# Reading a Binding Surface: Two Helices Against Glycine Cleavage System Protein H

What does a binder see when it approaches glycine cleavage system protein H from *Victivallis vadensis*? It sees a strand with a broad tryptophan and an acidic neighbor, a greasy patch on a nearby helix, and loops carrying both charges. Our binder is a 66-residue minibinder that covers this surface with two helices. The structures here are computed, and every effect on binding comes from how a structure prediction model scores the interface, not from an experiment.

Target sequence: MKLYCKEHLWLERRGNDWLLGLTDYAIAMLGEIIWLEFSNSLDCEQGTAIVTLESSKIAWEIVSPVTAEVIEWNPRLQDDPGLLNRSPEQQGWFCRLRNVQPDPSVWMPCEAYLNYTEGL

Starting binder: MFDRRREERRRRIREFFNQERRQARQRYKEYLAQNPNLSGEEKSAAYRRAWARLYALNAEEERALQ

The predicted pose of the binder on its target:
Amino acid sequence: MKLYCKEHLWLERRGNDWLLGLTDYAIAMLGEIIWLEFSNSLDCEQGTAIVTLESSKIAWEIVSPVTAEVIEWNPRLQDDPGLLNRSPEQQGWFCRLRNVQPDPSVWMPCEAYLNYTEGL
Amino acid sequence: MFDRRREERRRRIREFFNQERRQARQRYKEYLAQNPNLSGEEKSAAYRRAWARLYALNAEEERALQ
Repeated sequence: MKLYCKEHLWLERRGNDWLLGLTDYAIAMLGEIIWLEFSNSLDCEQGTAIVTLESSKIAWEIVSPVTAEVIEWNPRLQDDPGLLNRSPEQQGWFCRLRNVQPDPSVWMPCEAYLNYTEGL
Repeated sequence: MFDRRREERRRRIREFFNQERRQARQRYKEYLAQNPNLSGEEKSAAYRRAWARLYALNAEEERALQ
């Protein structure tokens, strides 16, 4: 199951955990990723920065859409920021989260998200 | 054969919009700093507005690079 929010992040269920990452739409807006840094915290709080990145166009902070426990930060993305451009919605995940309860008023399926981005 | 004047114009356009994007990001961060008691939803709305500004600047840049 994969869900999307208006902040251009996705959640994908992995057993009792969820992967969190950036959508294709968001990476197209940011451009080529040159560098990124995770917060590397053991948890994240909704509204706080979890990833700082620099692209050819801008430095940007990705803010967590949820409050959750962070089980793992993606070491492959840490070593290869361009993976975010090549595979944002598969291999380019940021972190694996536990204790996430996606609010259905916030999180939407893929087709609803695509409709949302078409209106932007 | 590359046209150096055309490439220098395009470089200046990109740098102008890079600066505009930096300013937009700074305004967003200042808004959050000046409003520390925002609810989670109010913070999310501000963040979405910052994304919308980024999108608008990118579109403007693309037109200028034509």

How does the starting design hold on? From helix 1, binder R21 and R25 reach the target backbone at K57 and A59, while R25 and K29 pair with the acid of target E61. From helix 2, binder W51 fills the greasy patch formed by target H8, A26, M29, L30 and W60. Beside it, Y47 lies against target E7 and V63, and R48 pairs with E7. This design is our first template.

## K43R + S44L + R48Q + Y55K

What happens if four helix 2 positions along the target's loops and helix change together? The combination is predicted to be beneficial, and all four mutations enter the template. S44 only grazes target E7 and Q46, whereas L44 lies against E7, Q46, G47 and P65. R43 gains a hydrogen bond to the backbone of G47, and K55 gains one to the backbone of L120, although the Y25 contact of Y55 goes. Q48 swaps a salt bridge with E7 for a hydrogen bond. The added greasy contact at 44 may help, but the four effects cannot be separated.

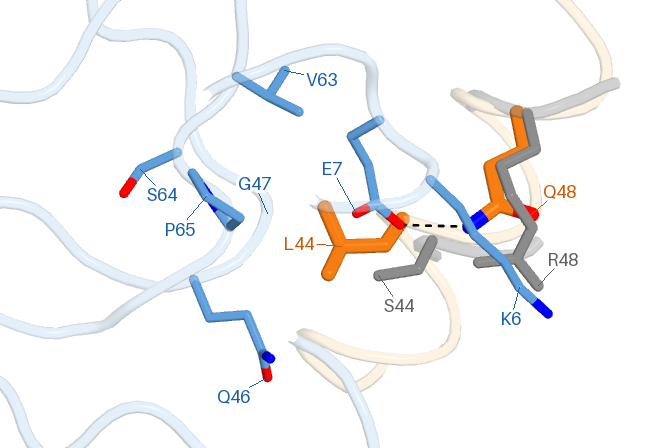
Close-up of S44L and R48Q, old side chains gray and new ones orange, with target residues including E7, Q46, G47 and P65 in blue. These views use one predicted model apiece and draw its polar contacts as dashes; the discussion ignores those that don't recur across predictions.

## A56V

Does a slightly larger greasy side chain matter at position 56 of helix 2? This candidate is predicted to be neutral, so the template keeps A56. Neither alanine nor valine has a steady contact with the target, which probably explains why so little changes.

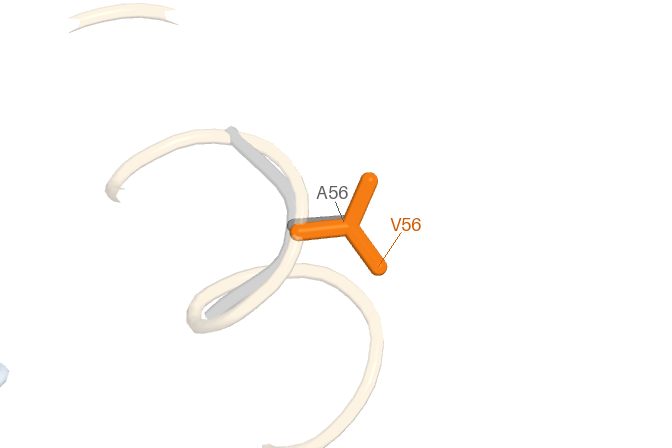
Close-up of A56V, with no target residue near enough to be drawn.

## E41R + N58S

Now consider both ends of helix 2: can E41 become arginine while N58 becomes serine? The pair is predicted to be strongly deleterious, and the template stays put. R41 gains a hydrogen bond from its own backbone to target Q46, where E41 made only slight contact. S58 loses the bond that N58 made to the backbone of M29, and R21 no longer rests on K57. Losing these contacts may cost more than the new ones return, but the pair doesn't tell us which mutation is responsible.

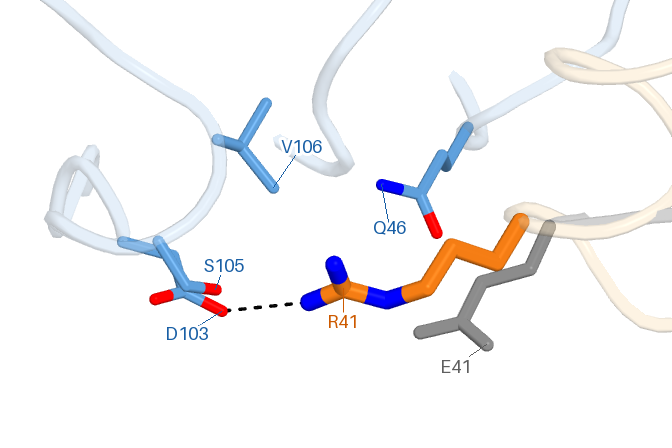
Close-up of E41R with target residues Q46, D103, S105 and V106.

## L44D + W51L + L54I + N58L

How much reshaping can the greasy face of helix 2 take? This candidate is predicted to be strongly deleterious, and none of it is kept. In the template, L44 lies against the loops around E7 and G47, W51 fills the patch around M29 and W60, L54 touches W60, and N58 bonds to the backbone of M29. The model finds no reliable placement for the variant, so its new contacts can't be read. A likely contributor is the charge that L44D puts where a greasy side chain had been.

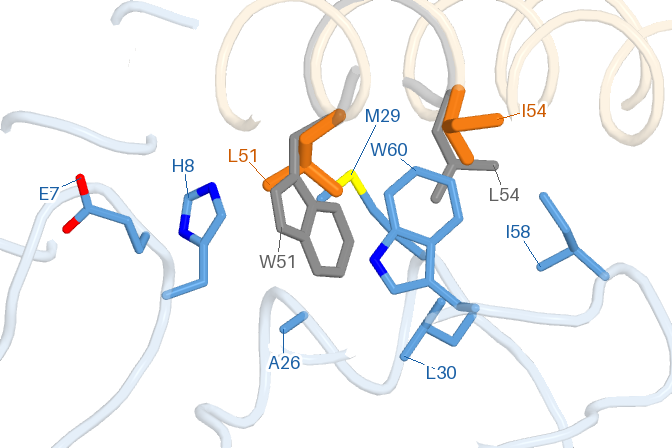
Close-up of W51L and L54I, laid onto the earlier design's pose, with target residues including H8, M29, L30 and W60.

## Y28F + E41N + Y47F + E61S

Are the tyrosine hydroxyls dispensable? Here Y28 on helix 1 and Y47 on helix 2 both become phenylalanine, alongside E41N and the binder's own E61S. The set is expected to reduce affinity greatly, and the template is unchanged. Y47 had been resting on target E7, I62 and V63, while the other three positions made only slight contact. With no dependable pose for the variant, the contacts don't explain the loss, and the hydroxyl question stays open.

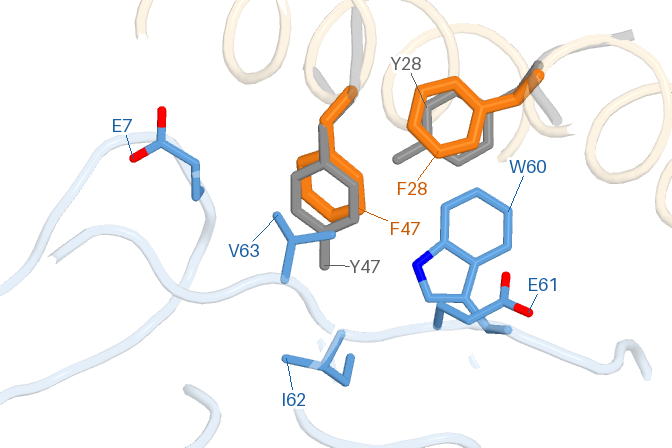
Close-up of Y47F and Y28F, laid onto the earlier design's pose, with target residues E7, W60, E61, I62 and V63.

## R21W + Y47M + W51V + K55I

Suppose the interface becomes greasier but less aromatic on helix 2, with a tryptophan added on helix 1. Does it hold? The candidate is predicted to be strongly deleterious, and the template stands. M47 keeps the contacts of Y47, and W21 still covers K57 and I58 but loses the hydrogen bond to K57's backbone. V51 touches only W60, where W51 also reached H8, A26, M29 and L30. I55 gains greasy neighbors but gives up its bond to L120. The shrunken side chain at 51 is a plausible cause, though not an isolated one.

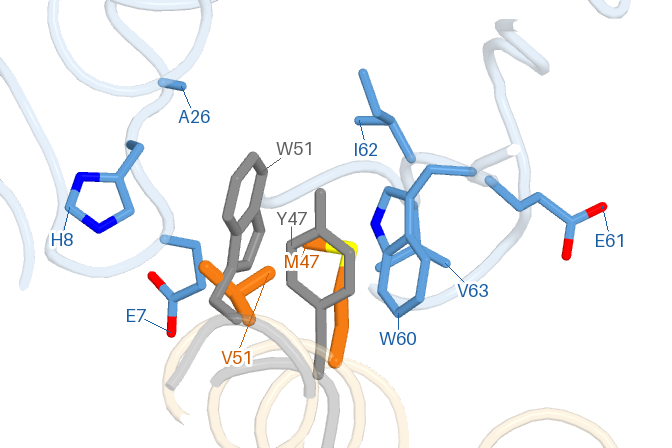
Close-up of Y47M and W51V with target residues including E7, H8, A26, W60 and V63.

## N18R + Y47R

Can two more arginines, one on each helix, serve this surface? They are predicted to be strongly deleterious together, and neither is adopted. N18 had rested on target K57, and Y47 on E7, I62 and V63. The model settles on no trustworthy pose for the variant. One possible problem is that R18 would bring positive charge toward the positive K57.

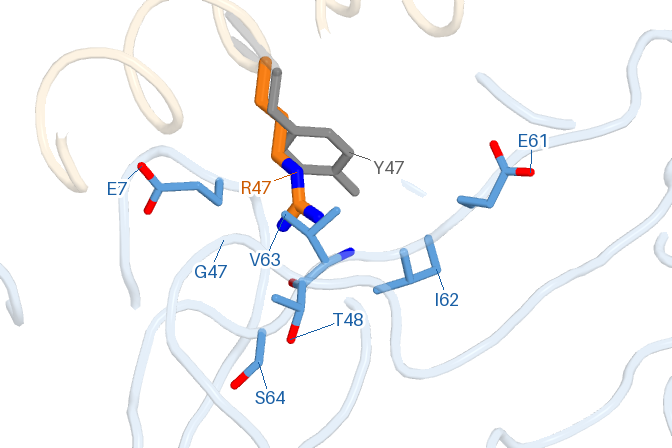
Close-up of Y47R, laid onto the earlier design's pose, with target residues including E7, E61, I62 and V63.

## L44Q + N58D

What if helix 2 becomes more polar at 44 and acidic at 58? Affinity is expected to drop sharply, and the template retains L44 and N58. L44 had covered E7, Q46, G47 and P65, and N58 had bonded to the backbone of M29. No firm pose emerges for the variant. Swapping a greasy side chain for a polar one at 44 may weaken that packing, but D58 could matter just as much.

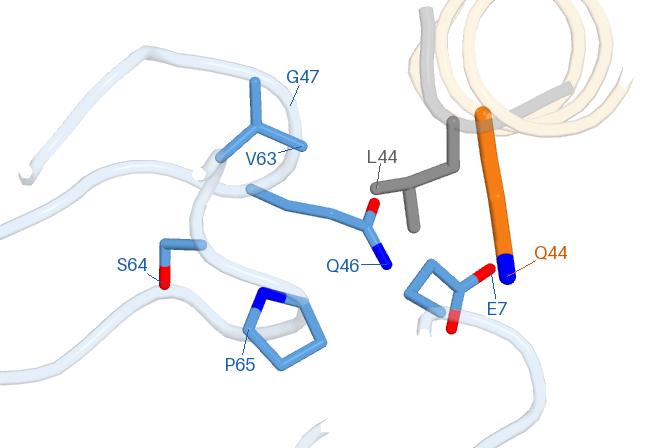
Close-up of L44Q, laid onto the earlier design's pose, with target residues including E7, Q46, G47 and P65.

## K55W

Position 55, on helix 2, sits near a greasy helix of the target. Would tryptophan do better there than lysine? It is predicted to be deleterious, and K55 remains. W55 rests on Y25 and M29, but it loses both the contact with L120 and the hydrogen bond to that residue's backbone. Elsewhere, Q48 loses its bond to E7. The likely lesson is that extra aromatic surface doesn't make up for the lost polar contacts.

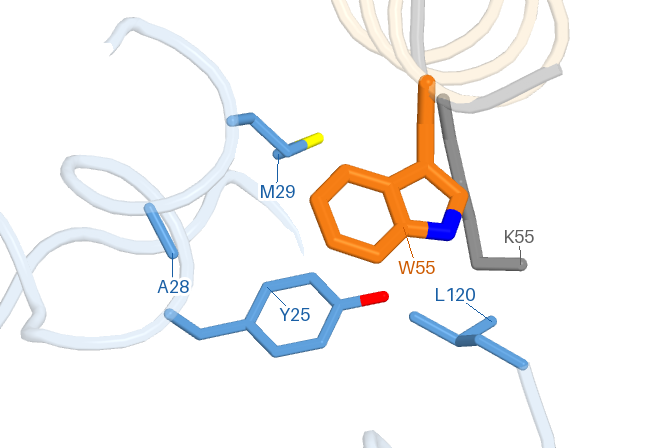
Close-up of K55W with target residues Y25, A28, M29 and L120.

## K29P + E41F + R43M + Y47R

What becomes of the binder when helix 1 receives a proline and helix 2 takes E41F, R43M and Y47R? The result is predicted to be strongly deleterious, and the template is untouched. K29 had paired with the acid of target E61, R43 had bonded to the backbone of G47, and Y47 had covered E7, I62 and V63. The variant has no dependable pose. Proline tends to disrupt a helix, so K29P is a reasonable suspect among four.

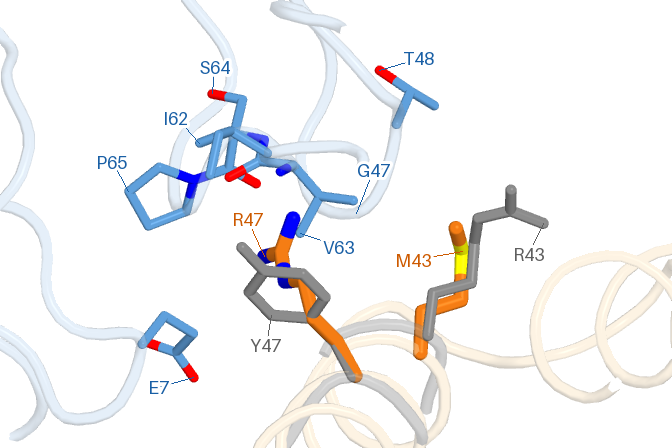
Close-up of Y47R and R43M, laid onto the earlier design's pose, with target residues including E7, G47, I62 and V63.

## R21W + R25F + R43Y + Q48E

Can aromatics replace three arginines, two on helix 1 and one on helix 2, while Q48 turns acidic? This candidate is expected to reduce affinity greatly, so the template stays. The binder settles in a different position. F25 rests on A59 and W60 but can't form the salt bridge R25 made with target E61, and K29 loses its own. E48 leaves E7 and bonds to Y116 instead. Repulsion between two acids, E48 and E7, may contribute to the shift.

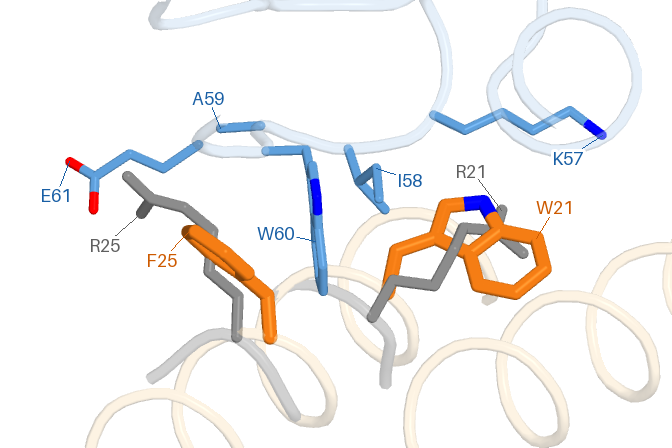
Close-up of R25F and R21W with target residues K57, I58, A59, W60 and E61.

## R25Y

What if only position 25 on helix 1 changes, from arginine to tyrosine? The mutation is predicted to be beneficial, and Y25 joins the template. R25 had a salt bridge with target E61 and a hydrogen bond to the backbone of A59. Y25 instead lies against I58 and W60 and bonds to the backbone of E61, while binder Y47 gains contact and a hydrogen bond with W60. A side chain that is both aromatic and polar seems to suit this stretch better than a charge.

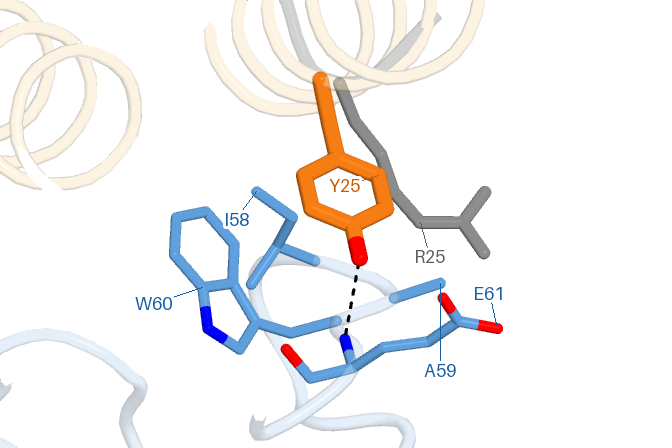
Close-up of R25Y with target residues I58, A59, W60 and E61.

## R53A + N58S

With that tyrosine in place, can helix 2 take R53A and N58S? The pair is predicted to be beneficial, and both mutations are carried forward. Position 53 has no steady target contact before or after, and S58 gives up the bond to M29's backbone. The gains lie on helix 1, where Y25 and Y28 now both hydrogen-bond to the side chain of target E61. The contacts don't show how changes on helix 2 bring this about, or which of the two matters.

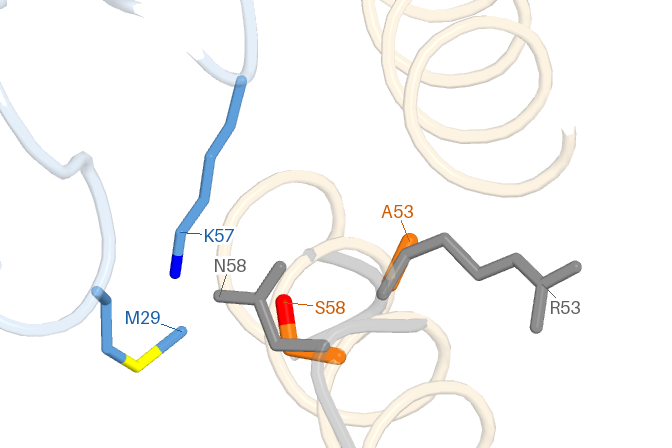
Close-up of N58S and R53A with target residues M29 and K57.

## Y28R

Y28, on helix 1, now touches an acid, target E61. Shouldn't arginine be better still? It is predicted to be strongly deleterious, and Y28 stays. R28 only grazes W60 and forms no salt bridge with E61, while the hydrogen bonds from both Y28 and Y25 to that acid vanish. Opposite charge alone, it seems, doesn't replace tyrosine's contacts.

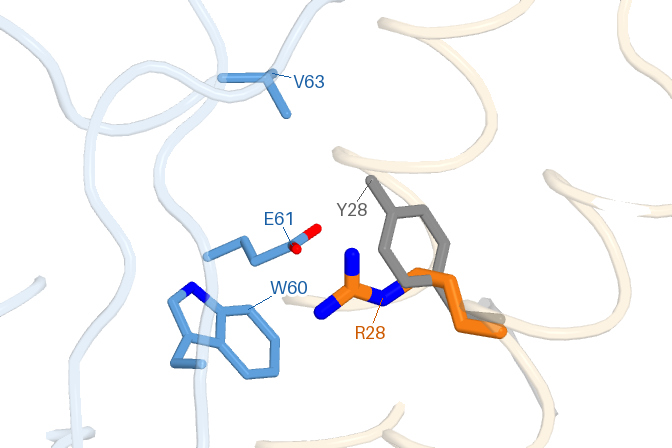
Close-up of Y28R with target residues W60, E61 and V63.

## R43Y + Q48N

Might tyrosine at 43 and a shorter amide at 48 suit the loop side of helix 2? Together they are predicted to be strongly deleterious, and the template keeps R43 and Q48. The binder shifts: Y43 moves from G47 to E7, N48 trades its bond with E7 for one with Y116, and Y25 and Y28 lose their bonds to the side chain of E61. Asparagine's shorter reach may matter, but R43Y changes at the same time.

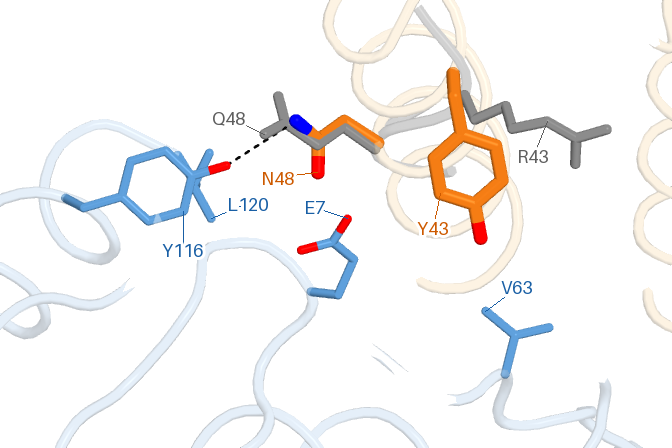
Close-up of Q48N and R43Y, with the old binder laid onto the new pose and target residues E7, V63, Y116 and L120.

## Y25H

Is any polar aromatic good enough at position 25 on helix 1? Histidine is predicted to be deleterious, and Y25 remains. H25 still lies against A59 and W60, but it loses its contact and hydrogen bond with target E61. That lost polar link is the likeliest reason.

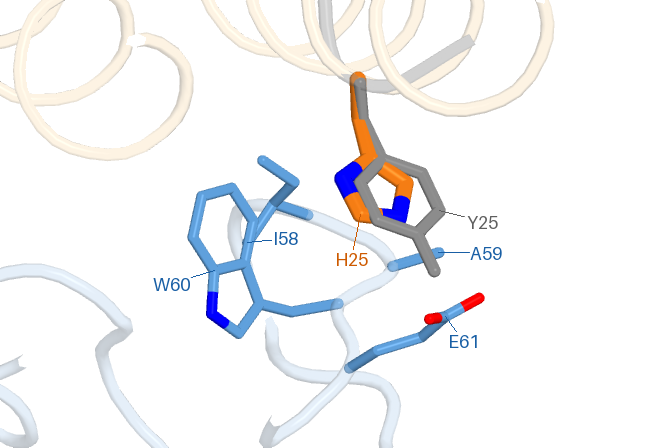
Close-up of Y25H with target residues I58, A59, W60 and E61.

## Y25R + Q48D

What if arginine returns to position 25 while Q48 on helix 2 becomes aspartate? The pair is predicted to be strongly deleterious, and the template holds. R25 covers I58, A59 and W60 and bonds to the backbone of A59, but loses Y25's bond to E61. D48 places a negative charge close to the negative E7, a probable source of repulsion, though the two mutations can't be weighed apart.

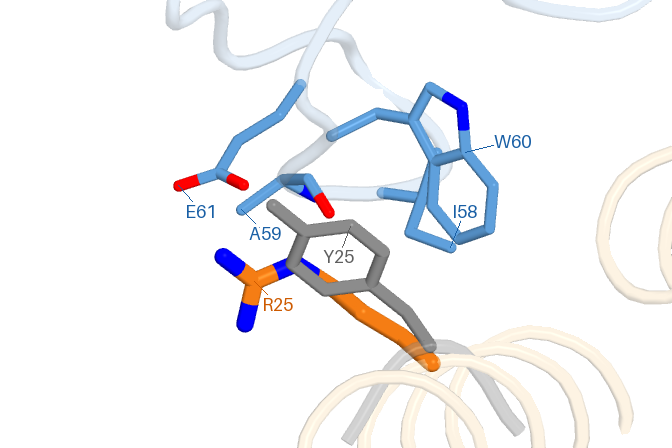
Close-up of Y25R with target residues I58, A59, W60 and E61.

## Y47R

Finally, what does arginine do at position 47 of helix 2 when nothing else changes? It is expected to reduce affinity greatly, so Y47 stays. R47 gains a salt bridge with E7 and still touches V63. It loses the contacts with W60 and E61, and the hydrogen bonds to W60 and to E61's backbone. One new charge pair apparently can't repay the loss of a polar aromatic.

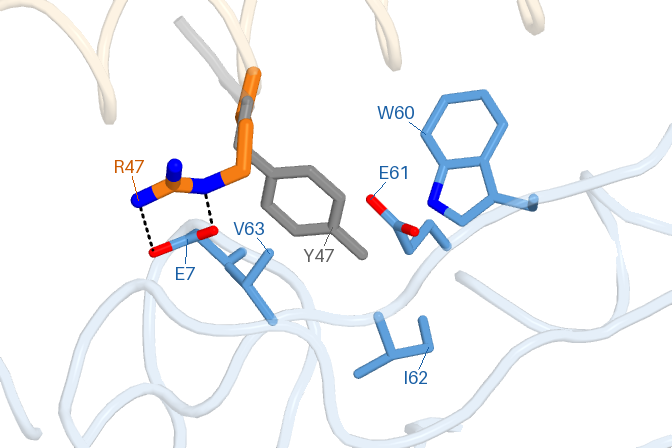
Close-up of Y47R with target residues E7, W60, E61, I62 and V63.

## The design that stands

Which candidate is the overall best? It is the template with K43R, S44L, R48Q, Y55K, R25Y, R53A and N58S, predicted to be far better than the start.

Final binder: MFDRRREERRRRIREFFNQERRQAYQRYKEYLAQNPNLSGEERLAAYQRAWAALKALSAEEERALQ

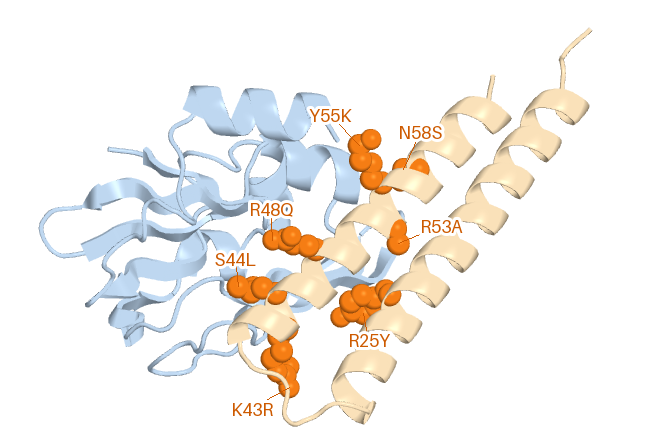
The whole final complex, target pale blue and binder pale orange, with side chains that differ from the start as orange spheres.

## What this target wants from a binder

Where should a designer spend effort? Around target W60 and E61, the predictions favor tyrosines at binder positions 25, 28 and 47. Histidine at 25 and arginine at 28 or 47 each lose ground when tested alone. K29 adds a salt bridge with E61, though its only replacement, proline, came in a group.

For the patch around M29 and W60, a large aromatic at 51 looks favored, with L54 beside it; smaller side chains at 51 failed only in combinations. At 55, lysine is favored over tryptophan, which fared worse alone. Near E7 and G47, the final design uses L44, R43 and Q48. Polar or acidic replacements at 44, and asparagine or acids at 48, appeared only in losing groups, so those preferences are tentative.

What should one avoid? The predictions warn against trading tyrosine for charge near E61, and more tentatively against placing acids beside E7. Position 56 seems indifferent to a small change, and serine at 58 appears in both a losing and a winning pair, so its effect may depend on its partners.